Side-chain replacements in a minibinder for a G39P domain

The starting design is an 84-residue helical minibinder, modelled with its second and fourth helices against the replicative helicase inhibitor G39P N-terminal domain-containing protein from Bacillaceae.

Target: MTLEQVEQILNTINAAYARFEVTDERMVLWTELLQDMDYEKVNYRLKQHIKNNKFPPSIAEISVYEAPKNEHLEKVKQWEREGAERIEREKNRPKPPNPFA

Starting binder: SLEAVEEIVERLDWSKVTVRELLRLVLDTVWEAAEEGLFERGIRTVREIARRARRGTRDPHMKRFVKFMERAAIRVLRKLAANQ

This is the structural model for those sequences.
Amino acid sequence: MTLEQVEQILNTINAAYARFEVTDERMVLWTELLQDMDYEKVNYRLKQHIKNNKFPPSIAEISVYEAPKNEHLEKVKQWEREGAERIEREKNRPKPPNPFA
Amino acid sequence: SLEAVEEIVERLDWSKVTVRELLRLVLDTVWEAAEEGLFERGIRTVREIARRARRGTRDPHMKRFVKFMERAAIRVLRKLAANQ
Repeated sequence: MTLEQVEQILNTINAAYARFEVTDERMVLWTELLQDMDYEKVNYRLKQHIKNNKFPPSIAEISVYEAPKNEHLEKVKQWEREGAERIEREKNRPKPPNPFA
Repeated sequence: SLEAVEEIVERLDWSKVTVRELLRLVLDTVWEAAEEGLFERGIRTVREIARRARRGTRDPHMKRFVKFMERAAIRVLRKLAANQ
């Protein structure tokens, strides 16, 4: 799907769920994850989720997986995890970084 | 290495860069800078990537995405630097 279509998916979730924010980090992460998926299929699943669920979907709940494994996705997940673990390992942490929630 | 990323930035055809290529460069920049402890240099590299990507496209959706990506990446680097 296109960048415009990813923006539309996120805006739909934001409109349906008061506690869902479209942050910079969320835009980047969801673009990485959704760009290879079919917009119409993802949007259909999103609308079914909104009709049946009180909480915003995870990406997995609206994903359409026919694409091969994405190495960038694994790096994004790894970067987030290692940043938090590295900080905790070095010293007492004041606040964990969560750039892509 | 961050040096290797900087070499790619200098040689890339920015008029043909894709979202996927852009994300790879930025993620590699953040990762390499954090691993090497070169946070200020990593921030400068992210800003240069964003500048070149904005100048290389006429697509307003790409321009907005570049802004989101630049802000997110710099915020990550600053958080990691603050916790060194």

The binder's V19, H61, M62 and F65 gather around the target's L3, while its R20, R64, R71 and R75 form salt bridges with an acidic surface comprising E7, D24, E25 and D36. All structures and changes in binding here are computed, not measured. Each mutant is compared with its parent, the best design up to that point.

The first mutant combines E35P and R71K. The binder's E35 has no steady target contact, while R71 lies against the target's D24 and pairs with its charge. These replacements are expected to weaken the complex greatly. No reliable pose emerges. Proline may disrupt helix 2, or lysine may pair less well with D24.

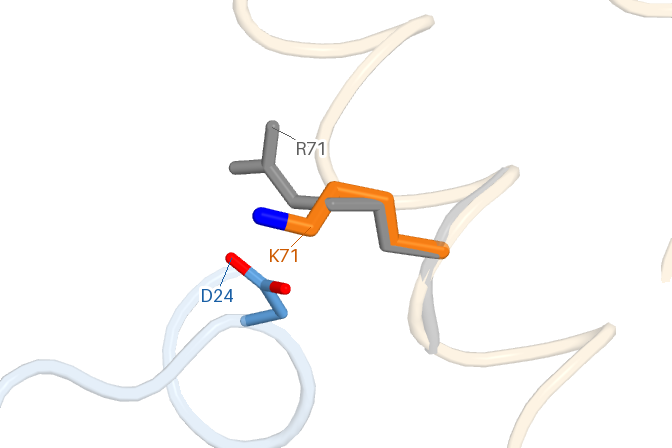
R71K beside the target's D24, with the old side chain gray, the new one orange and target residues blue. Throughout, dashed lines are the polar contacts of just the one model drawn; the discussion ignores those that don't recur across predictions.

Next come V30Y and H61K. The binder's V30 is off the interface, and H61 rests on the target's L3 and E4. The predicted hold on the target loosens sharply, with no dependable placement. A bulky tyrosine could crowd the binder's own helices, and lysine lacks histidine's flat packing surface.

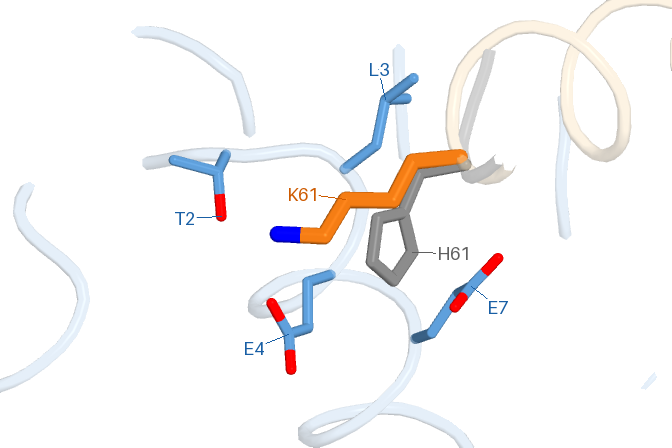
H61K near the target's L3, E4 and E7.

V19E and R71Y replace a valine touching the target's L3 and the arginine paired with its D24. The binder is predicted to bind much more loosely, and its position becomes uncertain. Putting a charge beside leucine and giving up a salt bridge are both plausible costs.

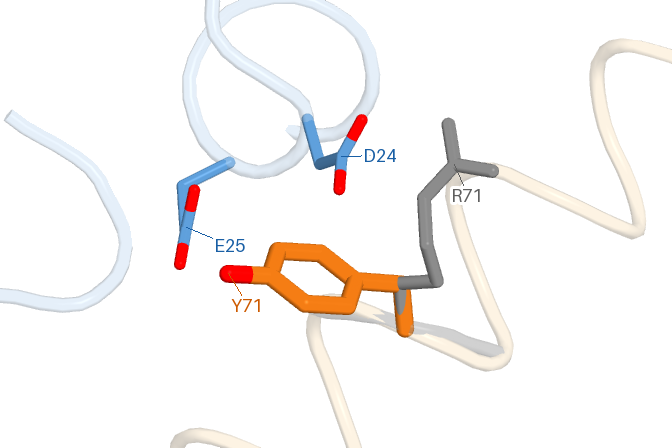
R71Y near the target's D24 and E25.

L27Q and W31E change two hydrophobic residues in helix 2, neither in steady contact with the target. Binding is expected to strengthen, so this mutant becomes the parent. The pose shifts and Q27 meets P99 in the target's proline-rich tail, while E31 makes no lasting contact. The glutamine contact may help, though this pair alone cannot establish that.

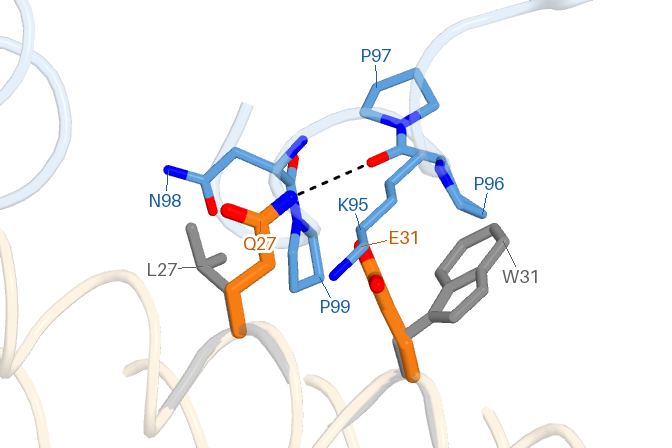
L27Q and W31E with target residues K95 through P99.

R20K and L23A alter the binder's salt bridge to the target's D36 and its packing against E32. Relative to the parent, the modelled interaction is far weaker, and no convincing pose is found. Shortening both side chains may leave helix 2 poorly supported.

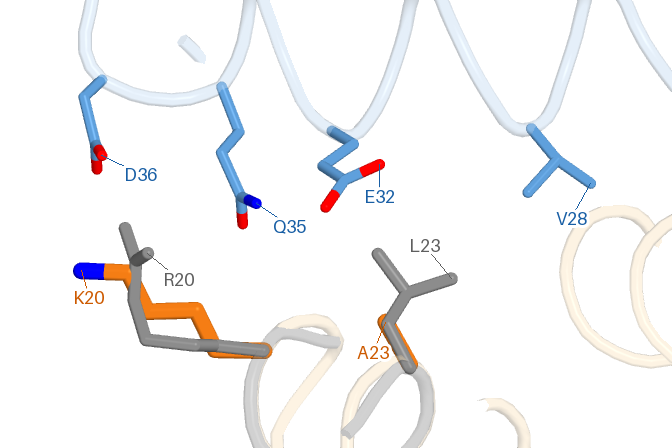
R20K and L23A near the target's V28, E32, Q35 and D36.

E31W restores tryptophan where the parent's glutamate has no steady partner. This variant shows essentially unchanged predicted binding and is not kept. W31 lies against the target's R93 and P96, and Q27 gains a hydrogen bond to the target's E32, without a net benefit. Since either residue serves at position 31, L27Q probably accounts for the earlier gain.

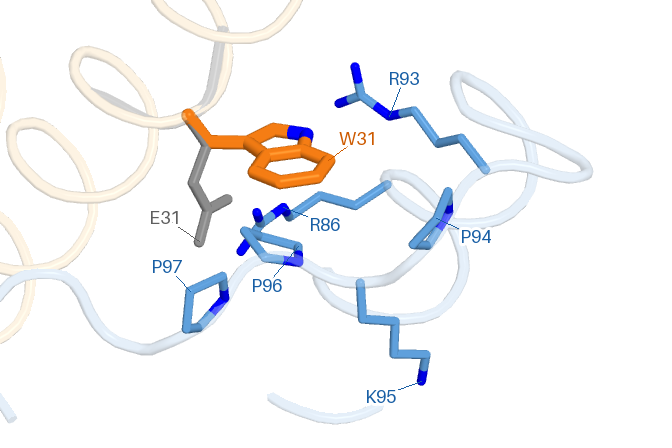
E31W near the target's R93 and P96.

Q27W and F68W replace the glutamine on the target's P99 and the phenylalanine on its D24 and M27. The pair is expected to weaken the complex. In a shifted pose, W27 only grazes the target's F100, while W68 contacts E7, D24 and M27. Lost tail packing or a large ring among acidic groups could be responsible.

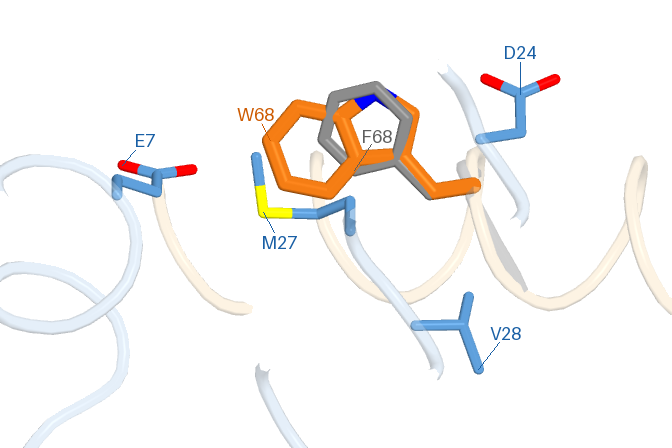
F68W among the target's E7, D24, M27 and V28.

R24D and M62Y change a binder arginine with no steady target contact and a methionine resting on the target's L3. The computed hold loosens greatly, leaving no reliable pose. Tyrosine may fit poorly where flexible methionine sat, and aspartate is both unfavorable in a helix and a poor match for an acidic target.

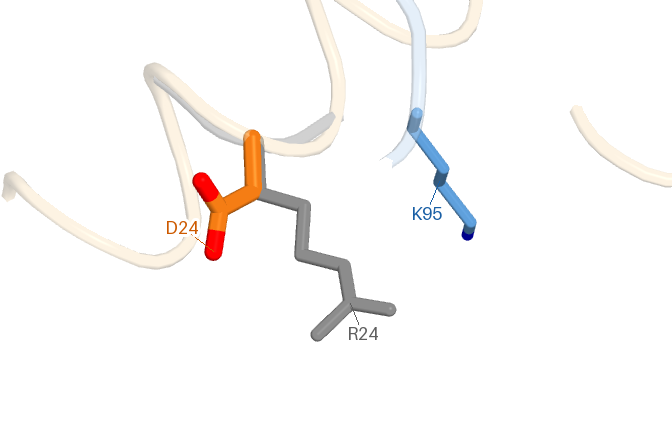
R24D near the target's K95.

F68R on its own replaces the ring lying against the target's D24 and M27. The binder is predicted to bind tighter, and R68 is carried forward. As the pose adjusts, arginine keeps that packing and adds a salt bridge to D24 and a hydrogen bond to the backbone of the target's V22. Its long stem apparently stands in for the ring while its charged tip satisfies nearby oxygens.

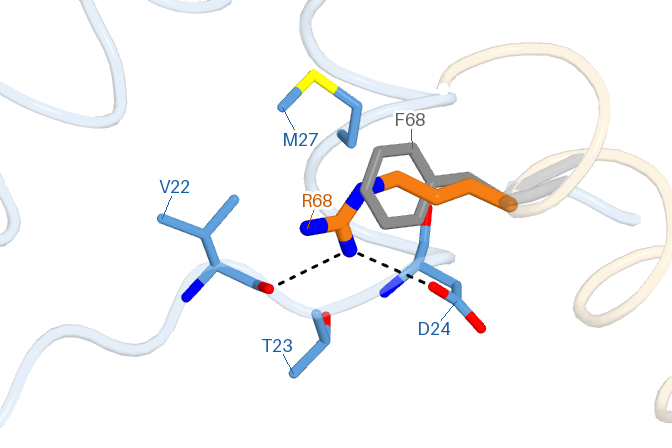
F68R with the target's V22, T23, D24 and M27.

R64K and F65L affect the salt bridge to the target's E7 and the ring touching its L3, V28 and T31. Binding is expected to weaken. K64 keeps the bridge, but L65 lies on M27, V28 and T31 without reaching L3. The pose shifts and the binder's V19 also leaves L3, although H61 picks it up and R20 and L23 gain contacts. Poorer coverage of this hydrophobic patch is a plausible cause.

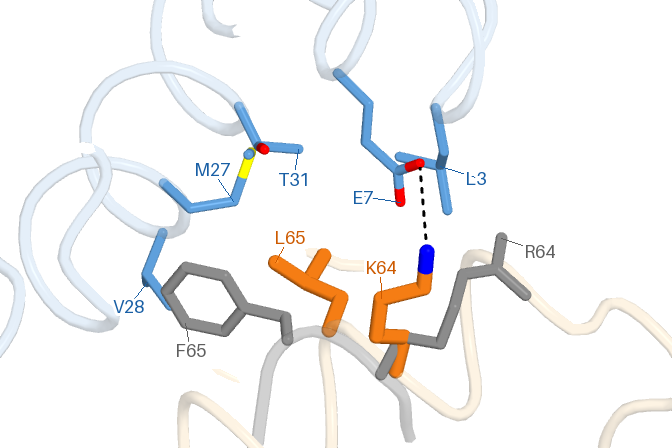
R64K and F65L with the target's L3, E7, M27, V28 and T31.

I8D and R68Q replace a helix 1 isoleucine outside the interface and the arginine engaging the target's V22, D24 and M27. The predicted interaction is far weaker than the parent's, with no settled placement. Glutamine cannot form the salt bridge, and aspartate may destabilize the binder's fold.

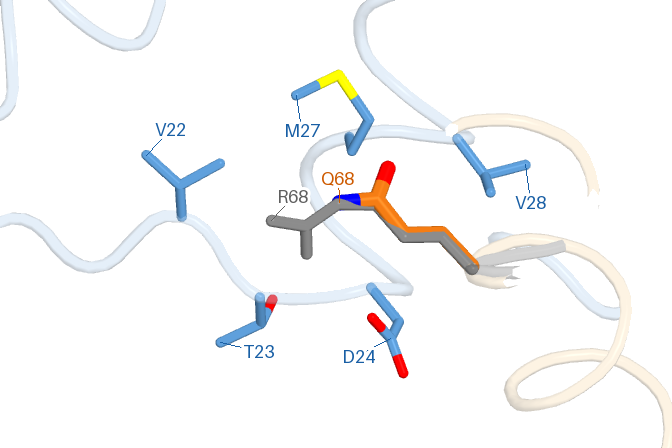
R68Q near the target's V22, D24 and M27.

M69L and V76A change helix 4 residues that touch the target's tail, at F100 and P99 respectively. This variant shows better predicted binding and becomes the parent. In the shifted pose, L69 sits on the target's V28 and the binder's A72 gains contact with D24. A76 has no steady partner, and the binder's V26 leaves F100. Trading tail contacts for packing on a target helix may be the advantage, though neither replacement is tested alone.

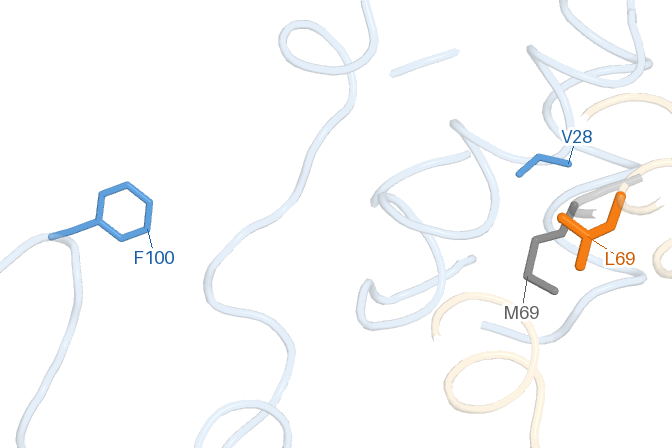
M69L with the target's V28 and F100.

L23R and R68K replace the leucine against the target's E32 and the arginine at its V22, D24 and M27. Together they are expected to weaken the complex. R23 adds a salt bridge to E32 and touches F100. K68 retains the packing and the D24 bridge but loses the V22 backbone hydrogen bond, which may matter more than the added charge pair.

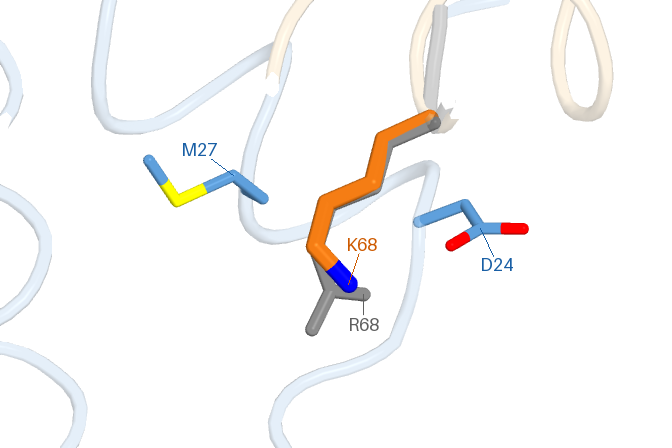
R68K beside the target's D24 and M27.

F65T replaces a ring that now spans the target's L3, M27, V28 and T31. The modelled hold loosens drastically, and no trustworthy pose remains. Small, polar threonine probably cannot fill this hydrophobic space, consistent with the earlier suspicion about leucine.

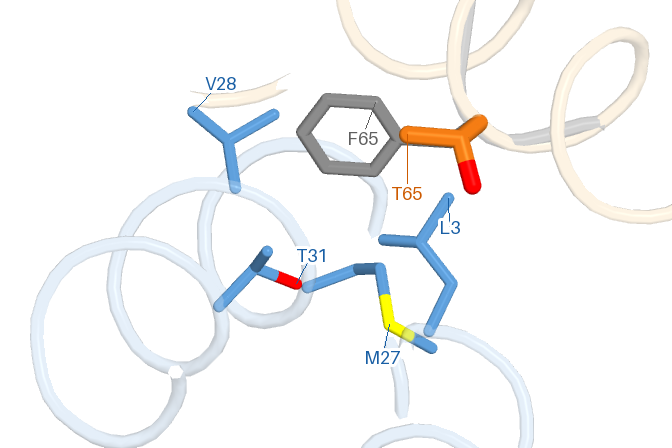
F65T with the target's L3, M27, V28 and T31.

R68F puts phenylalanine back in place of the arginine bonded to the target's V22 and D24. The binder is predicted to bind more loosely. The ring still touches D24 and M27, but both polar bonds vanish. The shifted pose brings the binder's V30, L69 and A72 against the target's tail, apparently without making up the loss.

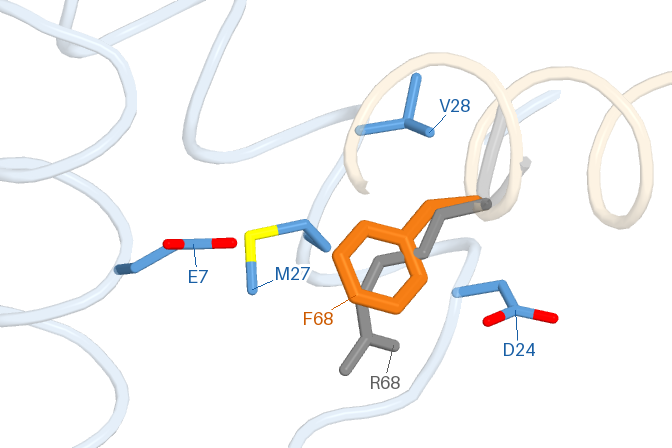
R68F among the target's E7, D24, M27 and V28.

R64N shortens the side chain paired with the target's E7. Binding is expected to stay about the same, and the parent is retained. N64 only brushes E7, while the binder's H61 gains packing there. This bridge seems dispensable, which points further toward F65L as the trouble in the R64K and F65L mutant.

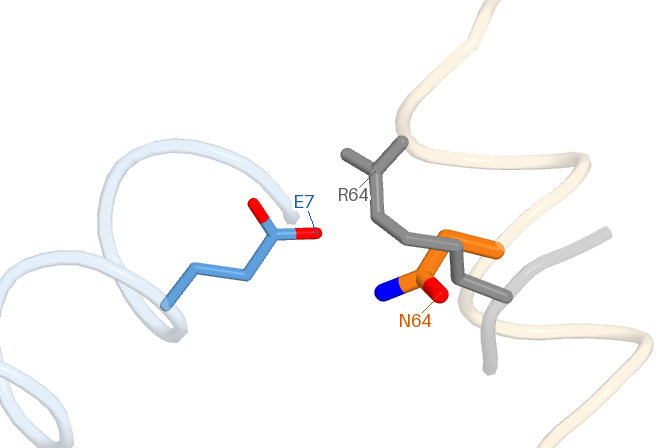
R64N beside the target's E7.

E36R reverses a charge on the binder's helix 2, at a position with no steady target contact. The computed interaction is neither clearly stronger nor weaker, so E36 stays. The pose shifts, but R36 finds no partner either, which probably explains the indifference.

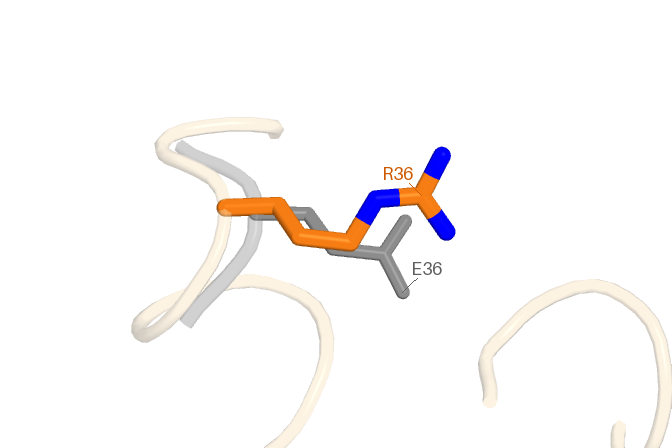
E36R, with no target residue close enough to be drawn.

F65L and A72N replace the ring on the target's hydrophobic patch and the alanine against its D24 and E25. This variant shows much poorer predicted binding and no reliable pose. Leucine may again underfill the patch, while asparagine may crowd a close approach between the chains.

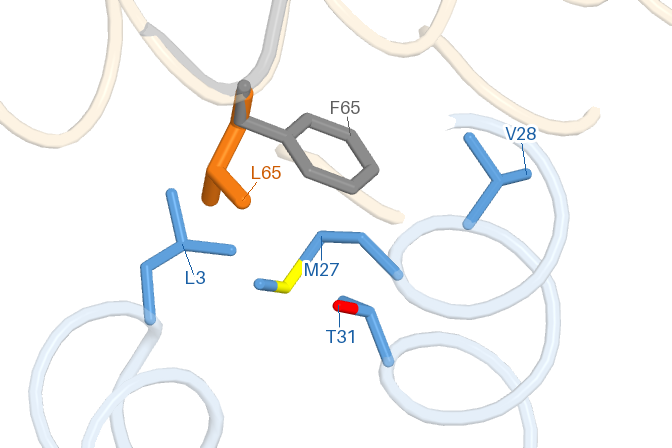
F65L with the target's L3, M27, V28 and T31.

L69V and A72R change the leucine on the target's V28 and that same alanine. They are expected to weaken the complex severely, and the binder's placement is uncertain. Valine may fall short of V28, and arginine may lack room despite the attractive charges on D24 and E25.

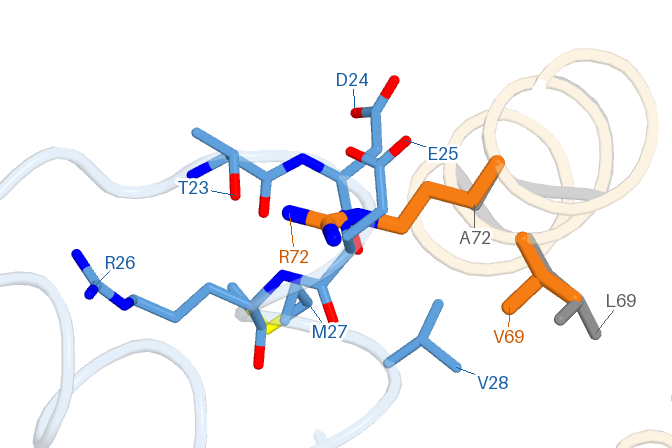
L69V and A72R with target residues T23 through V28.

The best design overall carries L27Q, W31E, F68R, M69L and V76A. It has a confidently modelled interface and is predicted to bind far better than the start.

Final binder: SLEAVEEIVERLDWSKVTVRELLRLVQDTVEEAAEEGLFERGIRTVREIARRARRGTRDPHMKRFVKRLERAAIRALRKLAANQ

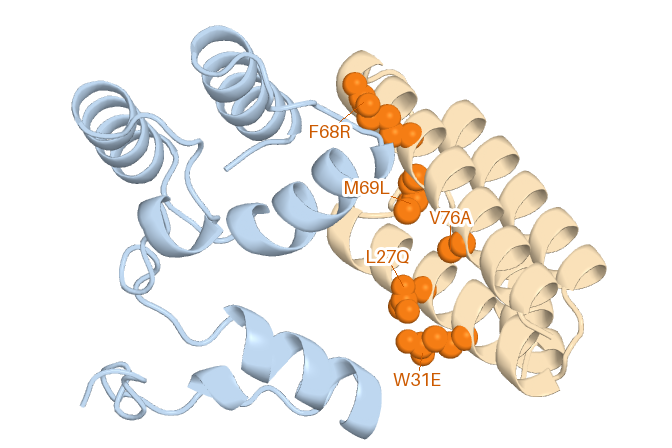
The final complex, with the target pale blue, the binder pale orange and the changed side chains as orange spheres.

Against this target, the predictions favor a hydrophobic center bordered by positive charges. The binder's F65 covers the target's L3, M27, V28 and T31, supported by V19 and M62 on L3 and by L69 on V28. Position 68 does best with arginine, which both pairs with D24 and reaches the V22 backbone. The binder's R71 and R75 also serve the D24 and E25 patch, with small A72 between them. Around the edges, the favored design keeps R20 paired with the target's D36, L23 against E32, and H61 at E4 and E7. Glutamine appears preferable to leucine at binder position 27, while positions 31, 36 and 64 tolerate the alternatives tried.

The clearest things to avoid are shrinking F65 and giving up R68. Enlarging A72, putting charge at V19 or proline in helix 2 also looks risky, though those replacements appear only in pairs. Extra contact with the target's tail brings no dependable predicted gain.